The target is an SRPBCC domain-containing protein from the bacterium Domibacillus, possibly one domain of a longer chain. Proteins of this superfamily typically fold a curved β-sheet around a long helix, often leaving a greasy cavity between them. The binder is a 70-residue minibinder. Everything below was computed, not measured: the complexes are predicted structures, and the effect of each substitution was judged by comparing a prediction model's interface scores.

Target sequence: MNVVITKQVHAPQDLVFSMWTAGNHLLHWWGSPGVKLDVVSIDVKPGGLFHYKQTLPDGQVVYGKFTYHKVESPNKLAFTSSFADEQGETIRAPFNESWPLEVLNTLSFSEENGETTIEIEGLPFNATEEERAVFQSAEEAIKKGFSGTFAQLEAYIENIRS

Starting binder sequence: MSEEEEEEEKFEKFAEYMLERFEKAYEKEKEENGKSDEEGKRKFYRKLYFYFGFGPEFYERLLERMERRR

Here is the predicted structure of the unmutated complex.
Amino acid sequence: MNVVITKQVHAPQDLVFSMWTAGNHLLHWWGSPGVKLDVVSIDVKPGGLFHYKQTLPDGQVVYGKFTYHKVESPNKLAFTSSFADEQGETIRAPFNESWPLEVLNTLSFSEENGETTIEIEGLPFNATEEERAVFQSAEEAIKKGFSGTFAQLEAYIENIRS
Amino acid sequence: MSEEEEEEEKFEKFAEYMLERFEKAYEKEKEENGKSDEEGKRKFYRKLYFYFGFGPEFYERLLERMERRR
Repeated sequence: MNVVITKQVHAPQDLVFSMWTAGNHLLHWWGSPGVKLDVVSIDVKPGGLFHYKQTLPDGQVVYGKFTYHKVESPNKLAFTSSFADEQGETIRAPFNESWPLEVLNTLSFSEENGETTIEIEGLPFNATEEERAVFQSAEEAIKKGFSGTFAQLEAYIENIRS
Repeated sequence: MSEEEEEEEKFEKFAEYMLERFEKAYEKEKEENGKSDEEGKRKFYRKLYFYFGFGPEFYERLLERMERRR
């Protein structure tokens, strides 16, 4: 079962695409609202990684990463997302063994009338039946969480274009 | 049931599922650390919530459910 999210941004397609592929942009908007994000390393090519660190308000730290599968600027981006350790190795979600180890995210970008539409499809990658069911049950929580992150993207784009 | 009510119900069911998982994880952490006060529990749940990135509304919902179970 896939989670599909569609968002629109008042910005050119090449700029919006760069927000997902440039570390100097990602550090300003990627991550849960309220965390400080640091780019540990980034190499945007098939097989490359975006390894990031989130520092919570109370000082606790969590790591994550993208592993890129397809980078076709400015139209298509595909990567698996996962939790990571400080060294960038994939780890299973803490405290929920039934959460998928990796989620495949496929992004499609298109532009019309100066506005870019992003369609994001997320699906469990090489997941068990139980992991797929848990991911499906999380659909609304995933959408709500991403809406917060997307608001950060919109604010960042507005700031750099003003 | 409206579309908004259906989405809220799905969110509620998932939040309850995650609360059970977090409670199990907290009991294991309590065995290792020996603390069981409310502030320690909230800090532990805050850590878990940020691992998944579901946003502050999800976290507040989990805290509310935790308090109702007391």

The site on the target combines three surfaces. One is the helical stretch from V134 to T149, with small residues such as A138 and A141 beside the charged E140 and K144. The second is a set of strands contributing Y52, L56, Q60, V62 and F83. The third is a pair of loops, one running from W30 to V35 and the other from P94 to W99, where F95 and W99 offer broad aromatic faces. It is a largely greasy surface with polar groups at its edges. The starting binder met it with helix 1, helix 2, the loop at residues 51–54 and the start of helix 3.

The first round joined two neighboring substitutions on the binder's helix 1, Y17G/M18S. Y17 hydrogen-bonded to the target's N96 and packed against V134, while M18 made only slight contact with N96. The double variant ranked far lower, and the starting design remained the parent sequence. The model no longer placed the binder with confidence, so there were no new contacts to read. The likely reason is that glycine has no side chain to replace what the tyrosine did, though M18S came along with it.

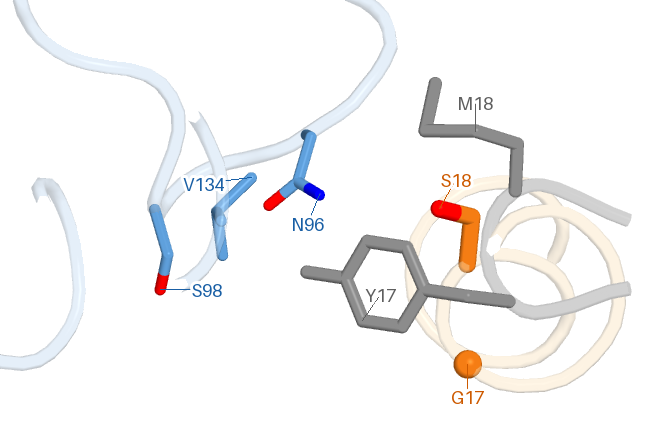
Close-up of Y17G/M18S, with the old side chains in gray, the new ones in orange and the target's N96, S98 and V134 in blue. Here and below, any dashes link polar atoms that lie close in one sampled model; the discussion ignores those that don't recur across predictions.

The next round tried R21S/L48F/G53P. R21 on helix 1 grazed the target's F95 and N96, L48 on helix 2 packed against F95, and G53 in the loop lightly touched S32 and G145. This set ranked higher and became the parent sequence. S21 now hydrogen-bonded to N96 and to the backbone of F95, F48 reached P94 as well as F95, and P53 packed against I142. The larger greasy side chains at 48 and 53 probably suited these nonpolar neighbors, but the three changes cannot be separated.

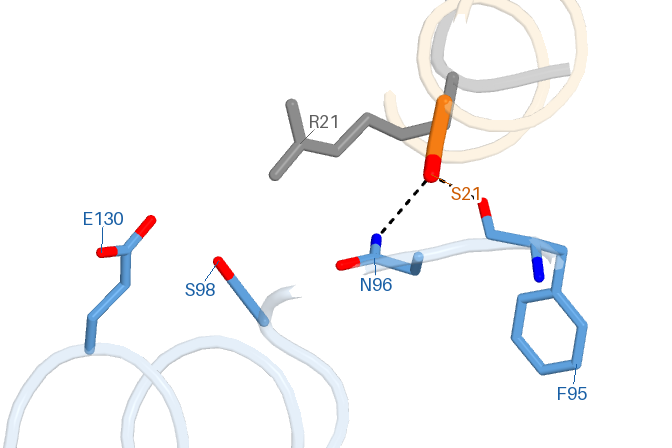
Close-up of R21S, with the target's F95, N96, S98 and E130.

F14M/A25Y altered two more helix 1 positions. F14 lay against the target's S137, A138 and A141, and the small A25 sat against F95. The pair ranked far lower, so the parent sequence stood. No reliable placement came out of the model. Methionine lacks the flat ring of phenylalanine, and tyrosine is much bulkier than alanine; either could have been the problem, and the round does not say which.

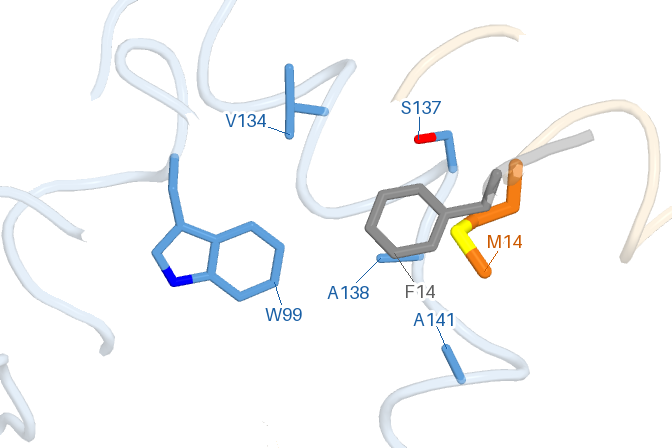
Close-up of F14M, with the target's W99, V134, S137, A138 and A141.

Helix 2 was the subject of F48L/F50A. F48 packed against the target's P94 and F95. F50 packed against V35, L56 and P57, and its backbone hydrogen-bonded to S32. The modelled interaction got stronger, and the variant became the new parent sequence. L48 kept both of its contacts, while A50 kept the backbone bond and packed against L56 and V62. The smaller alanine may have relieved crowding, since Y51 and F52 next to it gained contacts with F95.

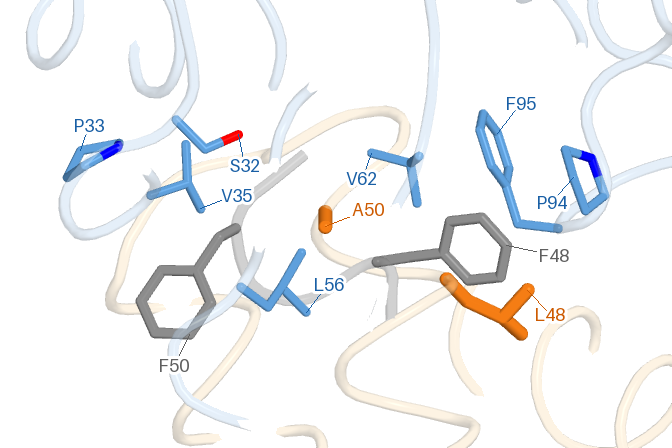
Close-up of F48L/F50A, with the target's S32, P33, V35, L56, V62, P94 and F95.

Then came two aromatic swaps in the loop, Y51W/F52Y. Y51 packed against the target's V62, F83, P94 and F95, and F52 against F83, F95, W99 and I142. This version ranked lower and was set aside. W51 held on to only F83 and F95, and the new tyrosine at 52 packed against W30 alone. The pair probably gave up more greasy packing than it gained; the salt bridge between the binder's E57 and the target's K144 also disappeared.

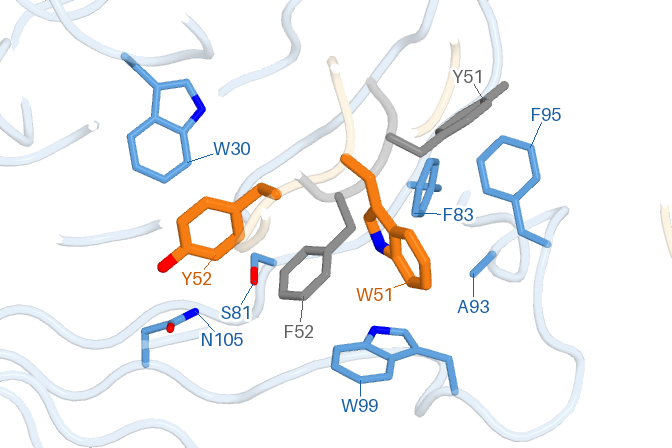
Close-up of Y51W/F52Y, with the target's W30, S81, F83, A93, F95, W99 and N105.

F14R/Y17M/K43V returned to helix 1 and added a helix 2 position. F14 packed against the target's W99, S137, A138 and A141; Y17 hydrogen-bonded to N96 and packed against it and V134; K43 hydrogen-bonded to Q60 through its backbone. The triple variant ranked far lower, leaving the parent sequence unchanged. Again the model gave no trustworthy arrangement. Putting a charged arginine where a phenylalanine had met mostly nonpolar surface is a plausible cause, but methionine at 17 also removed a hydrogen-bonding group.

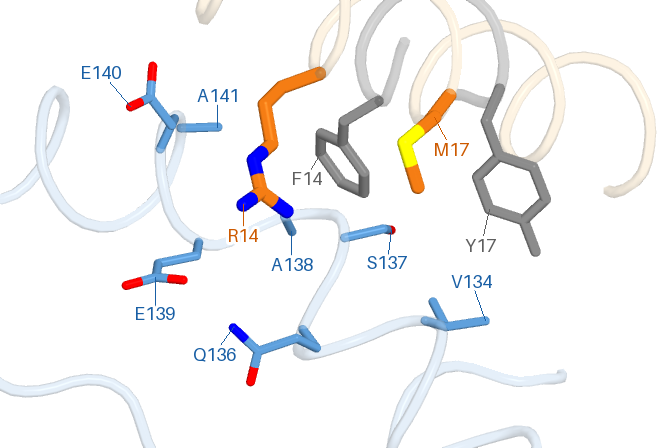
Close-up of F14R/Y17M, with the target's V134, Q136, S137, A138, E139, E140 and A141.

Four substitutions were combined in F11L/R46A/K47A/F52Q. F11 packed against the target's E140, A141 and K144, R46 formed a salt bridge with D58, K47 lay along Q60 and V62, and F52 packed against F83, F95, W99 and I142. The set ranked higher and was carried forward. The binder's pose shifted. L11 still packed against E140 and A141, A46 against Q60, and A47 against F83 and P94. The side chain of Q52 hydrogen-bonded to the target's Y52 and to the backbone of W30, and its own backbone bonded to T149. A polar amide suits such partners, which may have helped, but no single change can be credited.

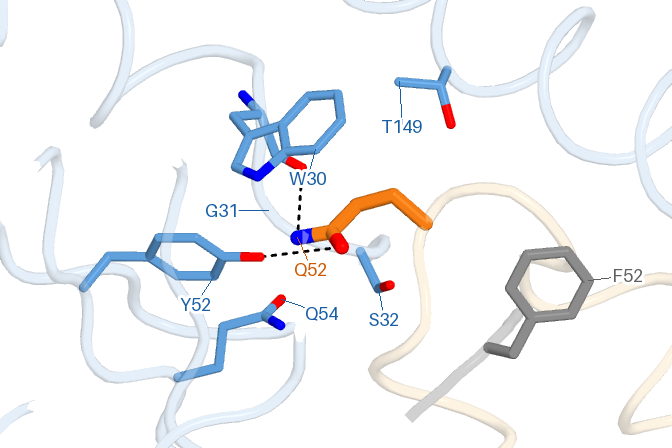
Close-up of F52Q, the old binder laid onto the new pose, with the target's W30, G31, S32, Y52, Q54 and T149.

S21V/Y26R followed on helix 1. S21 hydrogen-bonded to the target's N96, and Y26 had no steady contact with the target. The modelled interaction got stronger, and this pair joined the parent sequence. V21 packed against N96 in place of the hydrogen bond, and R26 still touched nothing steadily. The listed contacts do not explain the gain, as a hydrogen bond was lost and little visibly replaced it.

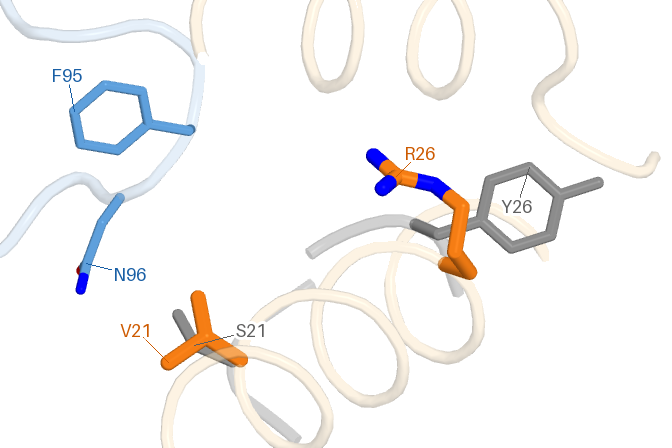
Close-up of S21V/Y26R, with the target's F95 and N96.

M18Q/K28R/E38K mixed a contact residue with two outlying ones. M18 by now packed against the target's F95 and N96, while K28 and E38 made no steady contact. The variant ranked lower and was dropped. Q18 hydrogen-bonded to N96 and to the backbone of F95, R28 formed a salt bridge with E97, and K38 stayed clear of the target. Even with those polar gains, the loss of methionine's greasy packing on F95 may have cost more; Q52 also lost its bonds to the target's Y52 and T149.

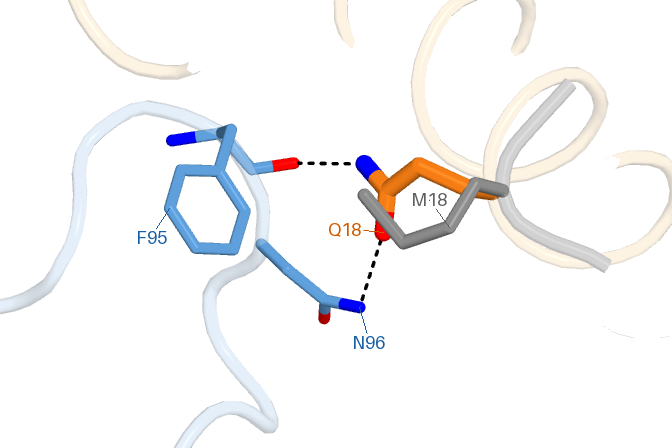
Close-up of M18Q, with the target's F95 and N96.

E7Q/M18A/K43R tested the charge near one end of helix 1. E7 packed against the target's E140, a residue of like charge. M18 packed against F95 and N96, and K43 only brushed Q60 and P94. The outcome was a far lower rank, and the parent sequence held. Q7 kept its packing on E140 without the like charge, A18 touched nothing steadily, and R43 still grazed Q60. The likeliest weakness is that alanine was too short to replace M18, though the three changes were not tested apart.

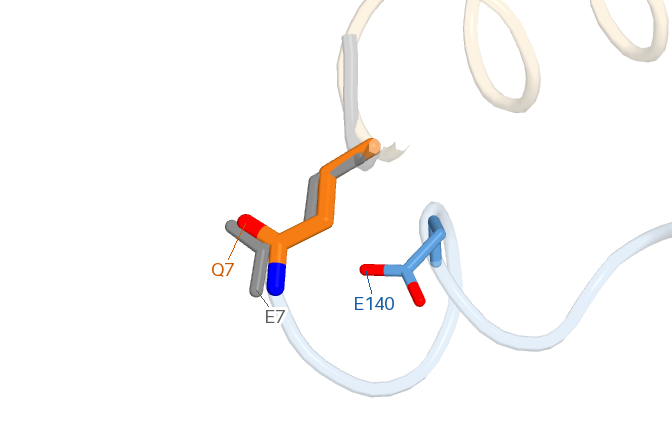
Close-up of E7Q, with the target's E140.

M18Q/V21Q/A47Y/Y51F changed both helices and the loop. M18 packed against the target's F95 and N96, V21 against N96, and A47 against F83 and P94. Y51 packed against F83, F95 and W99 and hydrogen-bonded to W99. The set ranked far lower and was not kept. Q18 gained hydrogen bonds to N96 and the backbone of F95, and Y47 spread over V62, F83, I91, P94 and F95. F51 kept its packing but lost its hydrogen bond, as expected without the hydroxyl. That loss seems small beside the size of the drop, which the contacts leave largely unexplained.

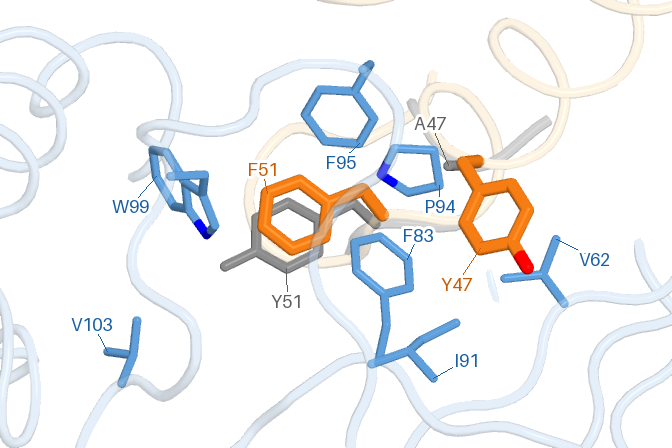
Close-up of A47Y/Y51F, with the target's V62, F83, I91, P94, F95, W99 and V103.

L11V/K43L was a more conservative pair. L11 packed against the target's E140, A141 and K144, and K43 barely reached Q60 and P94. It ranked far lower, so nothing changed in the parent sequence. The model lost its confident placement. Valine is shorter than leucine and may not have filled the same space, but K43L could have contributed.

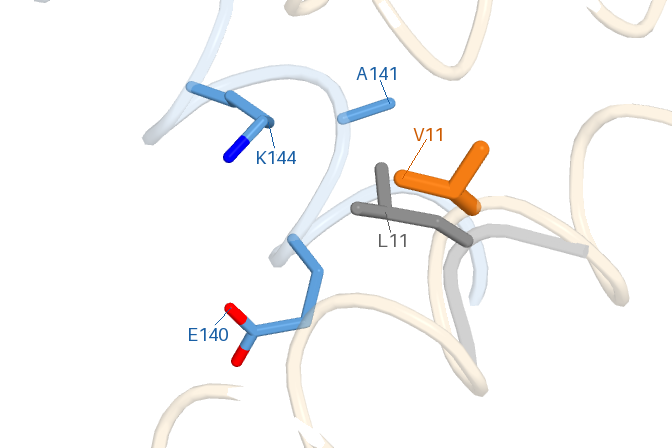
Close-up of L11V, the variant laid onto the earlier design's pose, with the target's E140, A141 and K144.

Y17E/Y51W/E57S touched all three parts of the binder. Y17 hydrogen-bonded to the target's N96 and packed against V134, Y51 packed against F83, F95 and W99 and hydrogen-bonded to W99, and E57 packed against K144. The combination ranked far lower and was discarded. No dependable pose remained to inspect. A negative charge at 17 is a poor match for the nonpolar V134, which may be part of the reason.

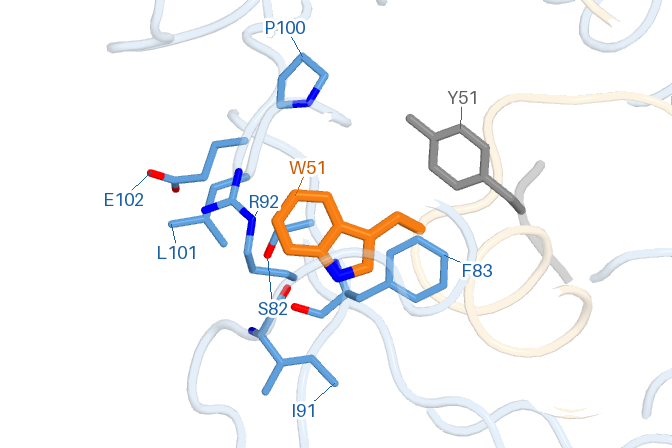
Close-up of Y51W, the variant laid onto the earlier design's pose, with the target's S82, F83, I91, R92, P100, L101 and E102.

Y17K/A47P/P56V came next. Y17 had the same contacts with N96 and V134, A47 packed against the target's F83 and P94, and P56 packed against P33. This set also ranked far lower, and the parent sequence stayed in place. The binder could not be positioned reliably. Proline tends to disrupt a helix, so A47P is a reasonable suspect, alongside the loss of the tyrosine.

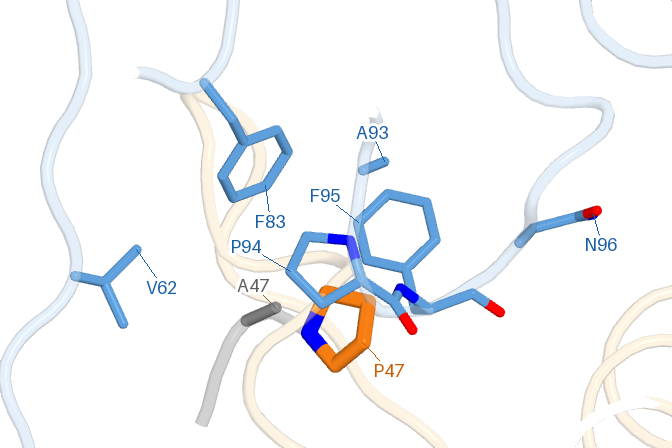
Close-up of A47P, the variant laid onto the earlier design's pose, with the target's V62, F83, A93, P94, F95 and N96.

Y49N/A50L addressed neighbors on helix 2. Y49 packed against the target's S32, P33 and V35, with hydrogen bonds to S32 from its backbone and to the backbone of P33 from its side chain. A50 packed against V62 and hydrogen-bonded to Q54 through its backbone. The pair ranked far lower and went no further. The interface was no longer confidently modelled. Asparagine is smaller and more polar than tyrosine, so it probably lost the packing, while leucine may have been too large at 50.

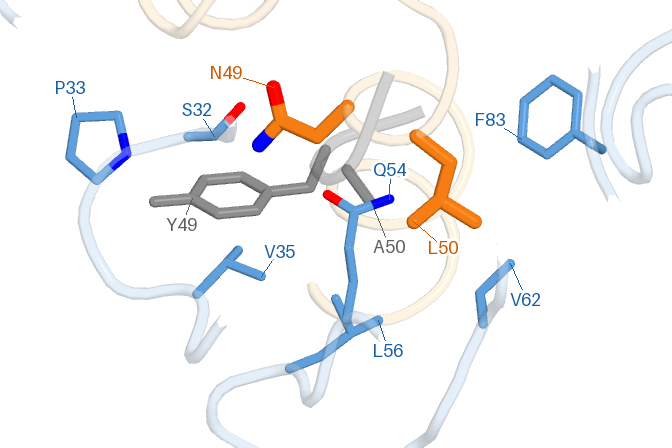
Close-up of Y49N/A50L, with the target's S32, P33, V35, Q54, L56, V62 and F83.

K28R/F54L paired a residue without steady contacts with one in the loop. F54 packed against the target's F95, W99, A138, A141 and I142. The rank was essentially unchanged, and the parent sequence was retained. R28 formed a salt bridge with E97, and L54 kept every contact of F54 except A138. Leucine is probably large and greasy enough to do most of the phenylalanine's work here.

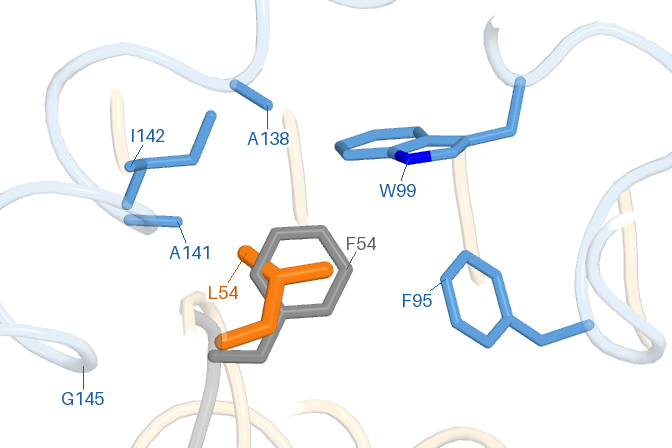
Close-up of F54L, with the target's F95, W99, A138, A141, I142 and G145.

The best design overall was the parent sequence completed by S21V/Y26R, which ranked far higher than the starting binder and has a confidently predicted interface. Whether it binds in reality is unknown.

Final binder sequence: MSEEEEEEEKLEKFAEYMLEVFEKAREKEKEENGKSDEEGKRKFYAALYAYQPFGPEFYERLLERMERRR

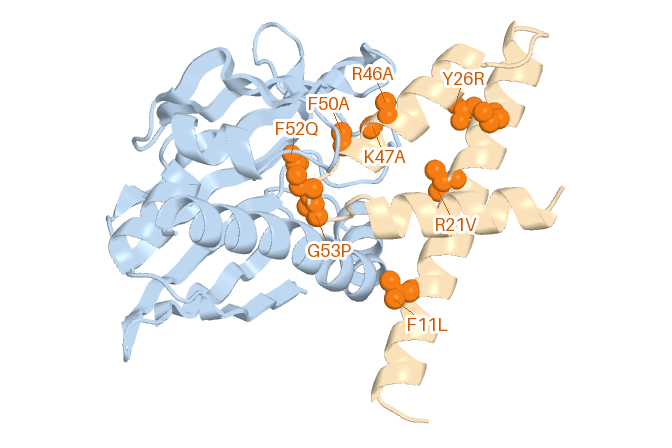
The whole final complex, with the target in pale blue, the binder in pale orange and the side chains that differ from the start shown as orange spheres.

The predictions favor a binder that covers the target's greasy surface with well-sized side chains and keeps polar groups for specific partners. On helix 1, they favor tyrosine at 17, to bond with N96 and pack on V134: glycine, methionine, glutamate and lysine all appeared in sets that ranked far lower. They also favor phenylalanine at 14 against the A138 and A141 surface, leucine at 11 and methionine at 18 beside F95. Every departure from M18 came in a lower-ranked set, even when glutamine added hydrogen bonds.

On helix 2, small residues look best at 47 and 50, and tyrosine at 49 beside P33 and V35. Position 48 accepted either leucine or phenylalanine. In the loop, tyrosine is favored at 51, since tryptophan and phenylalanine both came in lower-ranked sets. Glutamine fits at 52, near W30 and the target's Y52, and a large greasy residue at 54.

What to avoid, on this evidence, is charge at 14 or 17, proline at 47, and trust in an added polar contact for its own sake: the salt bridge from R28 to E97 appeared twice without a higher rank. Because every round joined several substitutions, these preferences are best read as likely rather than settled, and testing them one at a time would sharpen them.